# A nanobody against a streptococcal type VII secretion protein

The target is a type VII secretion protein from Streptococcus.

Target sequence: MKIITVGIKWREQIYDLKLPTQVSFKRVKELICESFSMMNQELPSHFDLQVTNKSIVFYDDDQIADFPLGNGDQLEIVGRKK

Starting nanobody, numbered sequentially along the chain: QVQLQESGGGLVQAGGSLRLSCAASGRTSSLKVMGWFRQAPGKEREFVAAINWGSGNTYDADSVKGRFAISRDNAKNTVYLQMNSLKPEDTAVYYCAAVNAYQGARGREFYDYWGQGTQVTVSS

The predicted pose of the binder on its target:
Amino acid sequence: MKIITVGIKWREQIYDLKLPTQVSFKRVKELICESFSMMNQELPSHFDLQVTNKSIVFYDDDQIADFPLGNGDQLEIVGRKK
Amino acid sequence: QVQLQESGGGLVQAGGSLRLSCAASGRTSSLKVMGWFRQAPGKEREFVAAINWGSGNTYDADSVKGRFAISRDNAKNTVYLQMNSLKPEDTAVYYCAAVNAYQGARGREFYDYWGQGTQVTVSS
């Protein structure tokens, strides 16, 4: 399974997370929530990821591996806007 | 740039206990997760337990839940695996693992640093 390390920004802090890419965006959000729970951080029940300097929009059924995400990319957790 | 050294393995009778230690050295300030895996002969390396270094939160495999406990000593950069109520099925080489990134998954592919392993043998 291909794994990438990305920076996830939440509340002005950046966290390096290991994420699988052969999974849906819905599954990635679950894994991010689990990782943040292990850090004693609560996330919004509904959120999106905004990829820094890349025009990427994820929908729940999207496969992460189909997008140009890689090691060192930065993503921001943003509350649901739609 | 992180070295891991396991100790505490050995031979023990079923029902007995062992405590494994894993000392981390090198550039340890960036470590986020440390854990234990095990590999029995002819089997794939499987997850046993992990601890988030900052929060102290732990998670473990169902097969060892209630019998094994992972803990840490921040002052010594050391994690421990307390193994109680040991069974012959727990016989394996136990590996310490670590990574500089957070992760909520349990696969070996999420860990970058590995020890050499310590043998645990549980006789019936």

All structures and effects described here come from computation, not from experiment.

## CDR3 and CDR2 along the target's strand and helix

The first variant changes Q to F at position 103, in CDR3, and predicted affinity declines from the reference, the best design so far. The original Q103 only grazes the target's K18 and S35. The phenylalanine variant has no reliable modelled pose, so contacts cannot explain the decline.

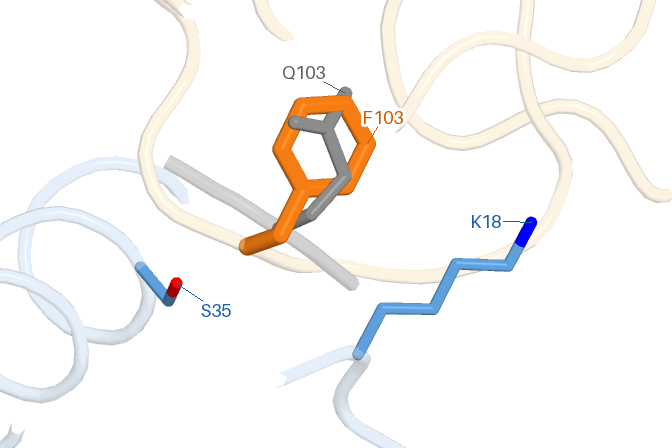
Q to F at position 103 near the target's K18 and S35, with the old side chain in gray, the new one in orange and target residues in blue. The close-ups each come from a single predicted structure, whose polar contacts are dashed; the text counts only contacts that most of the models share.

In terms of predicted binding, N to S at position 57 with Y to W at position 102 is a large step backward. In CDR2, the reference's N57 lies against the target's M38 and hydrogen-bonds to its backbone and to N40. In CDR3, Y102 packs against the target's Y15, L17 and M39 and pairs backbone to backbone with D16 and K18. The variant's placement is uncertain, and either mutation could be responsible.

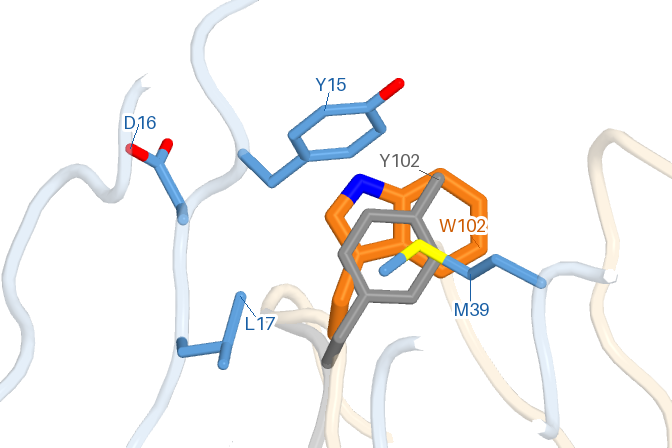
Y to W at position 102, beside the target's Y15, D16, L17 and M39.

With K to V at position 32 and Q to Y at position 103, the binder is expected to bind much less tightly. Its K32, in CDR1, makes no persistent target contact, and Q103 only a marginal one. No dependable pose emerges to explain the loss.

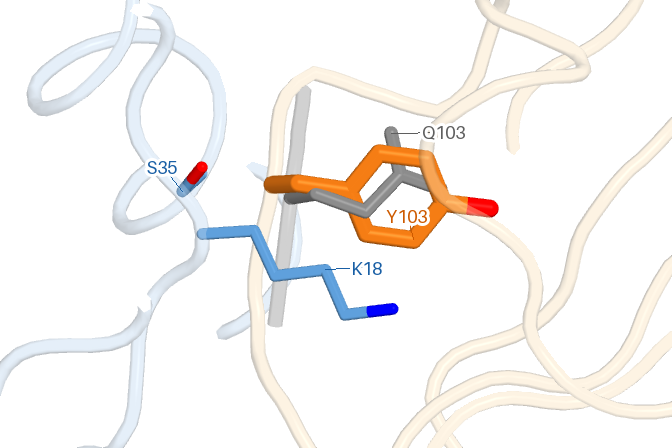
Q to Y at position 103, beside the target's K18 and S35.

Combining A to H at position 101 with F to E at position 110 makes predicted binding deteriorate sharply. The reference's A101 rests on the target's D16 and L17, and F110 covers I3 and P20. The new pose is unresolved, but histidine may crowd the strand, and glutamate is a poor chemical match for a nonpolar patch.

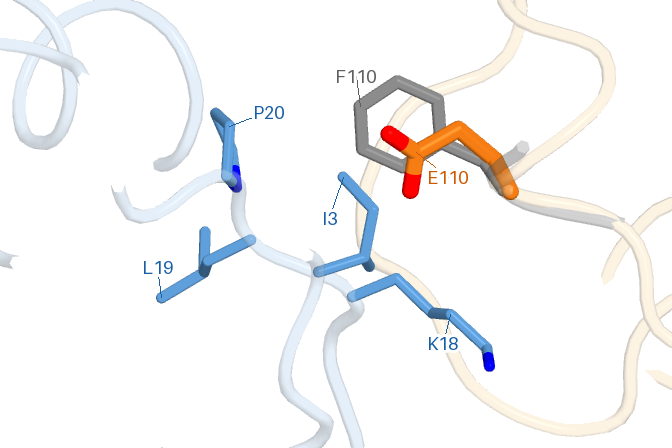
F to E at position 110, laid onto the earlier design's pose, with the target's I3, K18, L19 and P20.

If the binder is given V to E at position 99 and G to E at position 104, it will likely bind far worse. Its V99 leans on the target's K18, and the backbone of G104 hydrogen-bonds to S35. A glutamate at 104 might be repelled by the target's nearby E34, although a double mutant with no trustworthy pose cannot establish this.

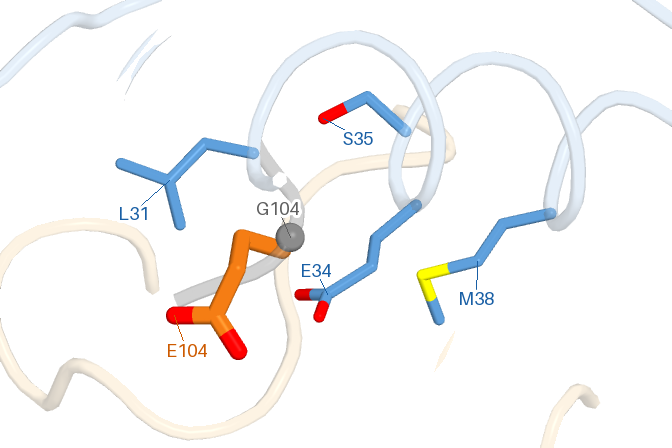
G to E at position 104, with the target's L31, E34, S35 and M38.

For S to D at position 55, in CDR2, predicted affinity falls below the reference. The binder's S55 hydrogen-bonds to the backbone of the target's M38 and nestles against M39. The variant cannot be placed confidently, but a plausible cause is that aspartate, normally charged, cannot donate a hydrogen bond to a backbone carbonyl as serine can.

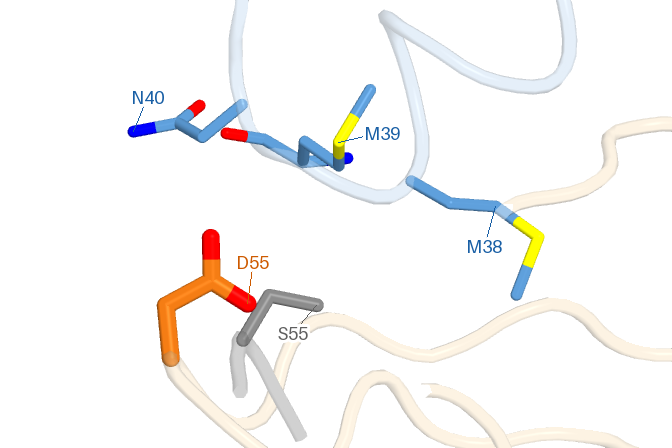
S to D at position 55, beside the target's M38, M39 and N40.

Changing Y to N at position 102 and F to M at position 110 is a major setback for predicted binding. Both aromatic rings go at once: one lay against the target's Y15, L17 and M39, the other against I3 and P20. Smaller side chains probably cover these surfaces less well, though the pose is uncertain and the two effects cannot be separated.

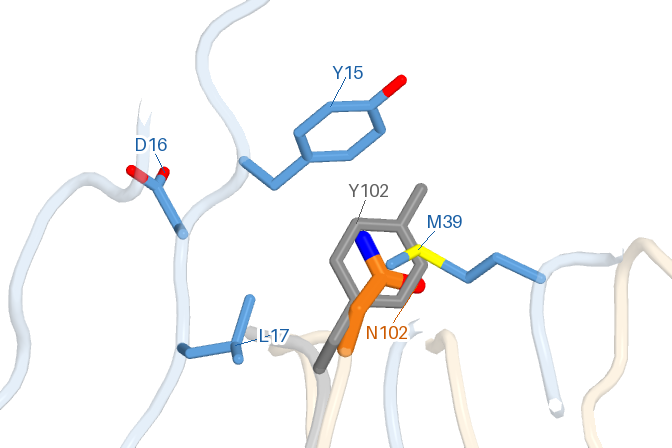
Y to N at position 102, with the target's Y15, D16, L17 and M39.

With A to V at position 101, the binder is expected to bind less tightly. Alanine sits against the target's D16 and L17, just beside the backbone pairing made by the binder's Y102. No convincing pose is found for valine. Together with the earlier histidine variant, this suggests little spare room here.

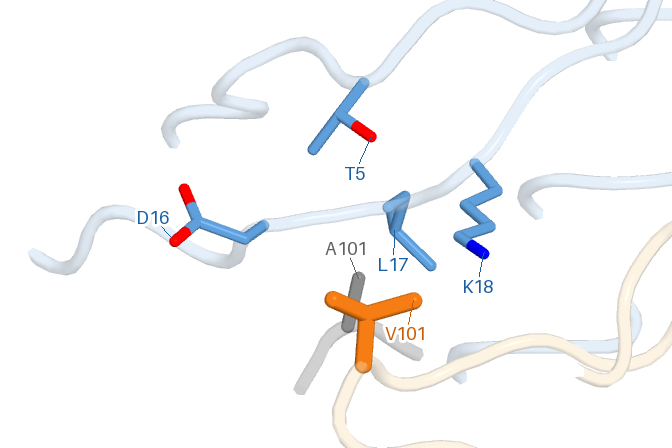
A to V at position 101, with the target's T5, D16, L17 and K18.

## The middle of CDR3

The next variant changes A to G at position 105, and predicted binding improves. Alanine only brushes the target's L31, glycine makes no lasting contact, and the binder's S55 loses its packing against M39 in this model. The contacts therefore do not explain the gain. Glycine allows backbone angles that other residues disfavor, which may help the loop settle. This variant becomes the reference.

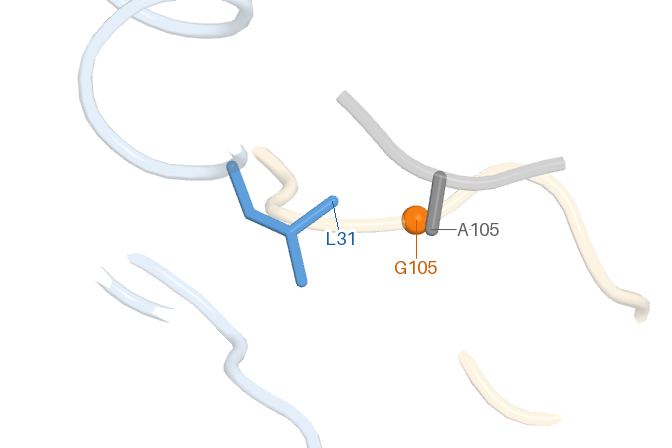
A to G at position 105, near the target's L31.

If this reference is given Q to F at position 103, it will likely bind far better, and the mutation is carried forward. Here Q103 makes a backbone hydrogen bond to the target's S35. F103 instead packs against K18, whose long aliphatic stem suits a ring, and the binder's F110 gains a backbone hydrogen bond to K18. The same mutation was unfavorable in the starting design, which differs only at position 105. The glycine may let the loop accommodate the ring.

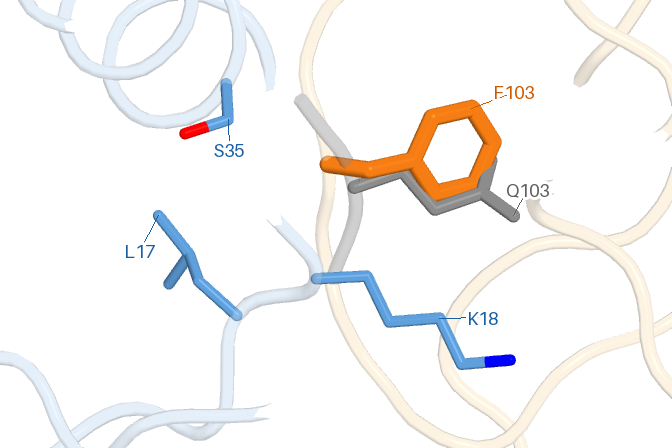
Q to F at position 103, with the target's L17, K18 and S35.

## CDR2 at the end of the helix

With S to M at position 55 and Y to N at position 59, predicted affinity drops far below the reference. The binder's M55 only skims the target's M38, M39 and N40, without serine's hydrogen bond, and N59 gives up tyrosine's packing on M38. Its N52 gains a hydrogen bond to the M38 backbone, but A101 shifts from the target's D16 to K18, and Y102 leaves Y15. The disturbance seems to reach CDR3.

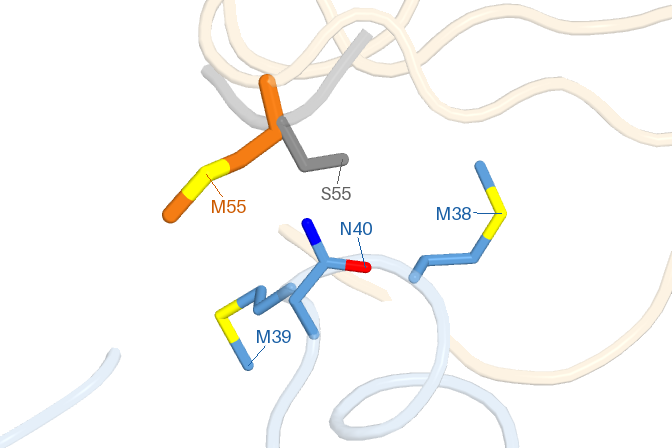
S to M at position 55, beside the target's M38, M39 and N40.

In terms of predicted binding, S to L at position 55 is a step backward. Leucine packs against the target's M39 and N40 but cannot supply serine's hydrogen bond. The binder gains contacts from V33 and N52 to the target's M38, and from the F103 backbone to S35. However, its N57 stops packing on M38 and Y102 again leaves Y15. All the replacements tried at 55 lack the small hydroxyl side chain, which appears to matter more than added nonpolar surface.

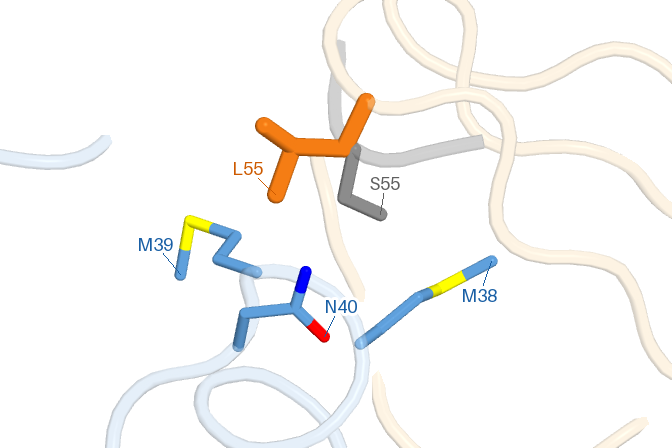
S to L at position 55, beside the target's M38, M39 and N40.

## Polar and nonpolar sites in CDR3 and CDR2

With D to Y at position 112, the binder is expected to bind much less tightly. Its D112, late in CDR3, forms a salt bridge with the target's K18, which neutral tyrosine cannot replace. The variant has no reliable pose, but the lost charge pairing is the likely cause.

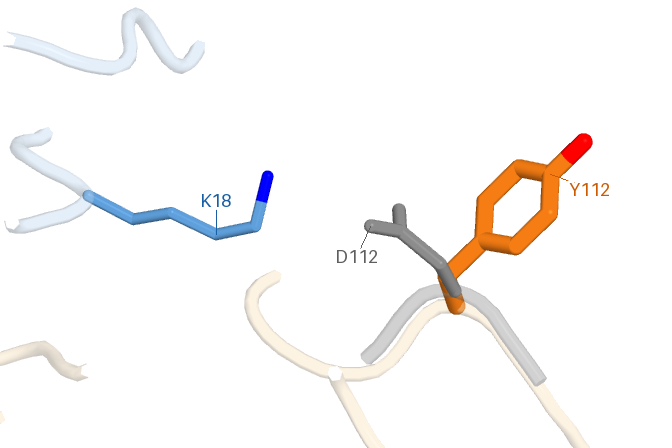
D to Y at position 112, beside the target's K18.

For G to N at position 105, predicted binding deteriorates greatly. Glycine sits at the fringe of the target's L31 and E34, and asparagine merely grazes L31. The binder's F103 and G104 gain backbone hydrogen bonds to the target's S35, while Y102 loses contact with Y15. Glycine has now outperformed both alanine and asparagine, which suggests that loop shape matters more here than direct contact.

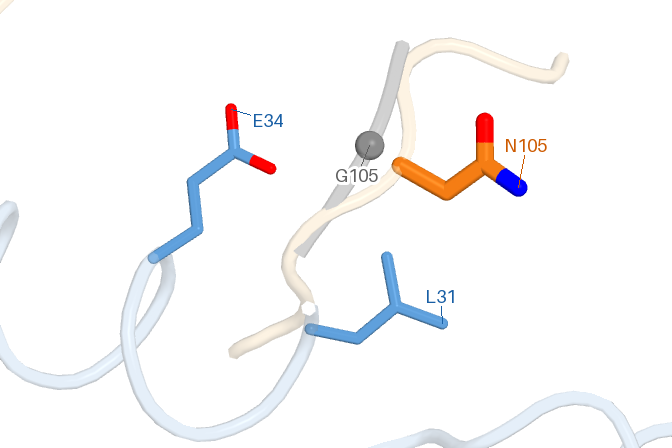
G to N at position 105, near the target's L31 and E34.

Given N to S at position 57 and V to P at position 99, the binder will likely bind far worse, and its pose becomes uncertain. Serine may be too short to reach both of asparagine's partners, the target's M38 and N40. Proline replaces the valine resting on the target's K18 and may distort the base of CDR3. Neither effect is isolated.

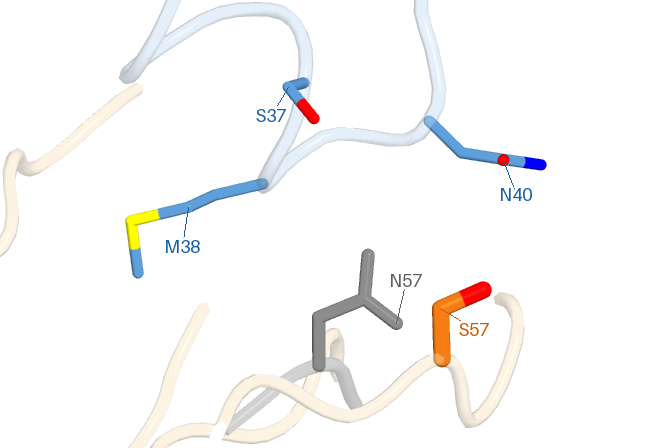
N to S at position 57, with the target's S37, M38 and N40.

## The exposed face of the helix

With N to F at position 52 and G to N at position 104, predicted affinity improves over the reference. Both original residues make only faint contact in that design. The binder's F52, in CDR2, now packs against the target's M38 and M39, whose flexible nonpolar side chains suit a ring. Its N104 hydrogen-bonds to the target's E34 and, through the backbone, to S35. The neutral amide can donate to E34, where the glutamate tried earlier would face a like charge.

Elsewhere, the binder's R106 gains a salt bridge to the target's E34, F103 a backbone hydrogen bond to S35, and F110 packing on L19, while Y59 slips off M38. Neither mutation can be credited alone, and both enter the reference.

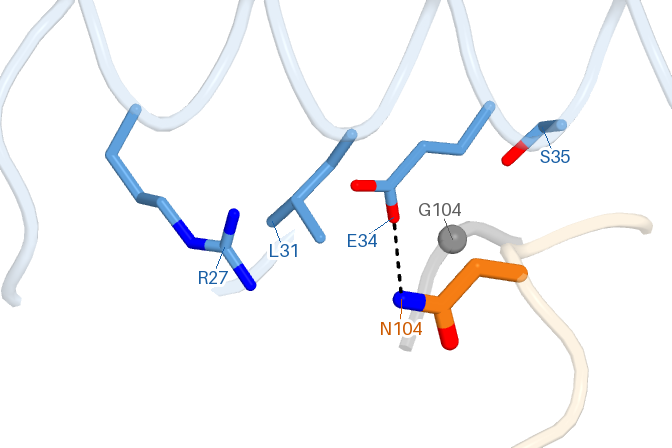
G to N at position 104, with the target's R27, L31, E34 and S35.

Changing R to Y at position 106 sets predicted binding back. The arginine's salt bridge with the target's E34 disappears, and tyrosine finds no stable contact in its place. A positive charge appears useful beside this glutamate.

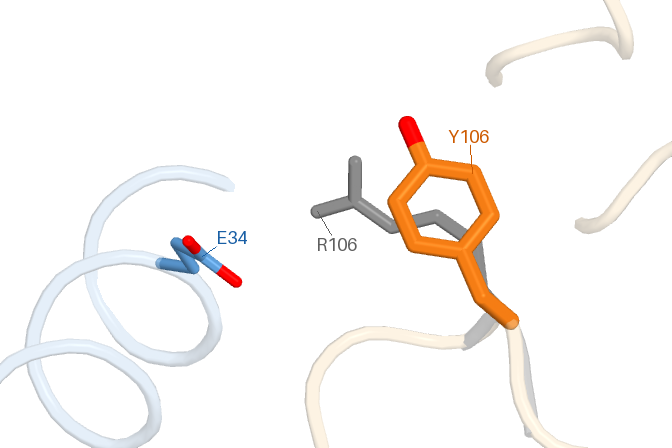
R to Y at position 106, near the target's E34.

With Y to R at position 59, the binder is expected to bind about as tightly, and the reference is kept. Tyrosine hardly reaches the target's M38, whereas arginine packs against it and forms a salt bridge with E34. The binder's N104 also gains packing on E34, but R106 loses its own bridge and F52 leaves the target's M39. One arginine seems simply to take over from the other.

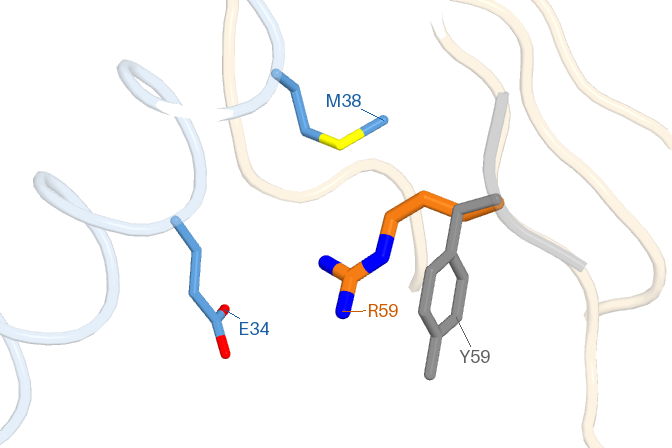
Y to R at position 59, with the target's E34 and M38.

For N to W at position 57, predicted binding deteriorates sharply. Tryptophan still lies against the target's M38 but loses asparagine's hydrogen bonds to the M38 backbone and N40. The binder's F103 also loses its backbone hydrogen bond to the target's S35. As with the serine variants, the result suggests that this site needs an amide's particular reach and polarity.

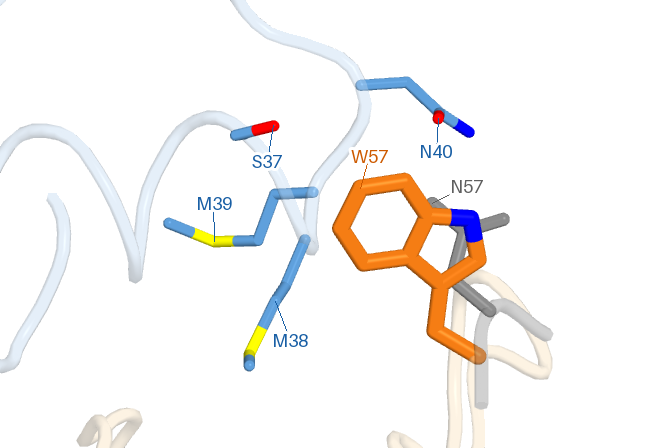
N to W at position 57, with the target's S37, M38, M39 and N40.

## What the target asks of a binder

The best design overall carries N to F at position 52, Q to F at position 103, G to N at position 104 and A to G at position 105. It has a confidently modelled interface and is predicted to bind far better than the starting nanobody.

Final sequence: QVQLQESGGGLVQAGGSLRLSCAASGRTSSLKVMGWFRQAPGKEREFVAAIFWGSGNTYDADSVKGRFAISRDNAKNTVYLQMNSLKPEDTAVYYCAAVNAYFNGRGREFYDYWGQGTQVTVSS

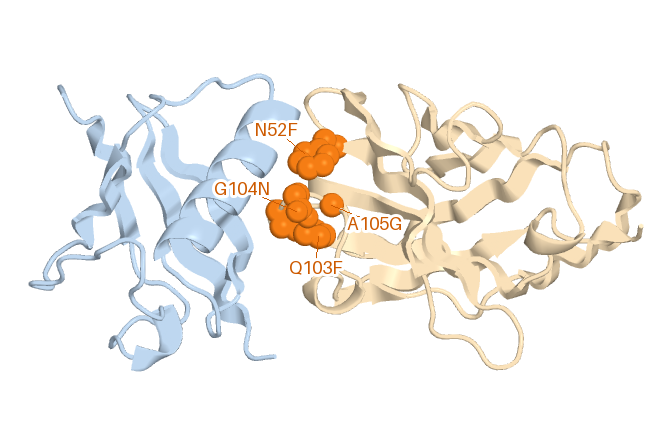
The final complex, with the target in pale blue, the binder in pale orange and side chains that differ from the start as orange spheres.

Along the target's strand from Y15 to P20, the predictions favor a small A101 beside an aromatic Y102 that pairs with the strand's backbone. The binder's F110 covers the nonpolar patch around the target's I3, L19 and P20, with E109 also resting on I3. The target's K18 calls for both nonpolar packing, from V99 and F110, and a negative charge, from D112. Support for the side chains at binder positions 99, 102 and 110 comes from their contacts and from double mutants only.

On the helix, the predictions favor a ring at binder position 52 against the target's M38 and M39 together with an amide at 104 for E34, and an arginine at 106 for that same glutamate. The short polar S55 and N57 secure the helix end through hydrogen bonds. Within CDR3, glycine is preferred at 105, and phenylalanine at 103 helps only once that glycine is present.

The predictions argue against enlarging binder positions 101 or 105, replacing the hydrogen-bonding side chains at 55 or 57, and removing the charges at 106 or 112. Another arginine aimed at the target's E34 brings no expected gain.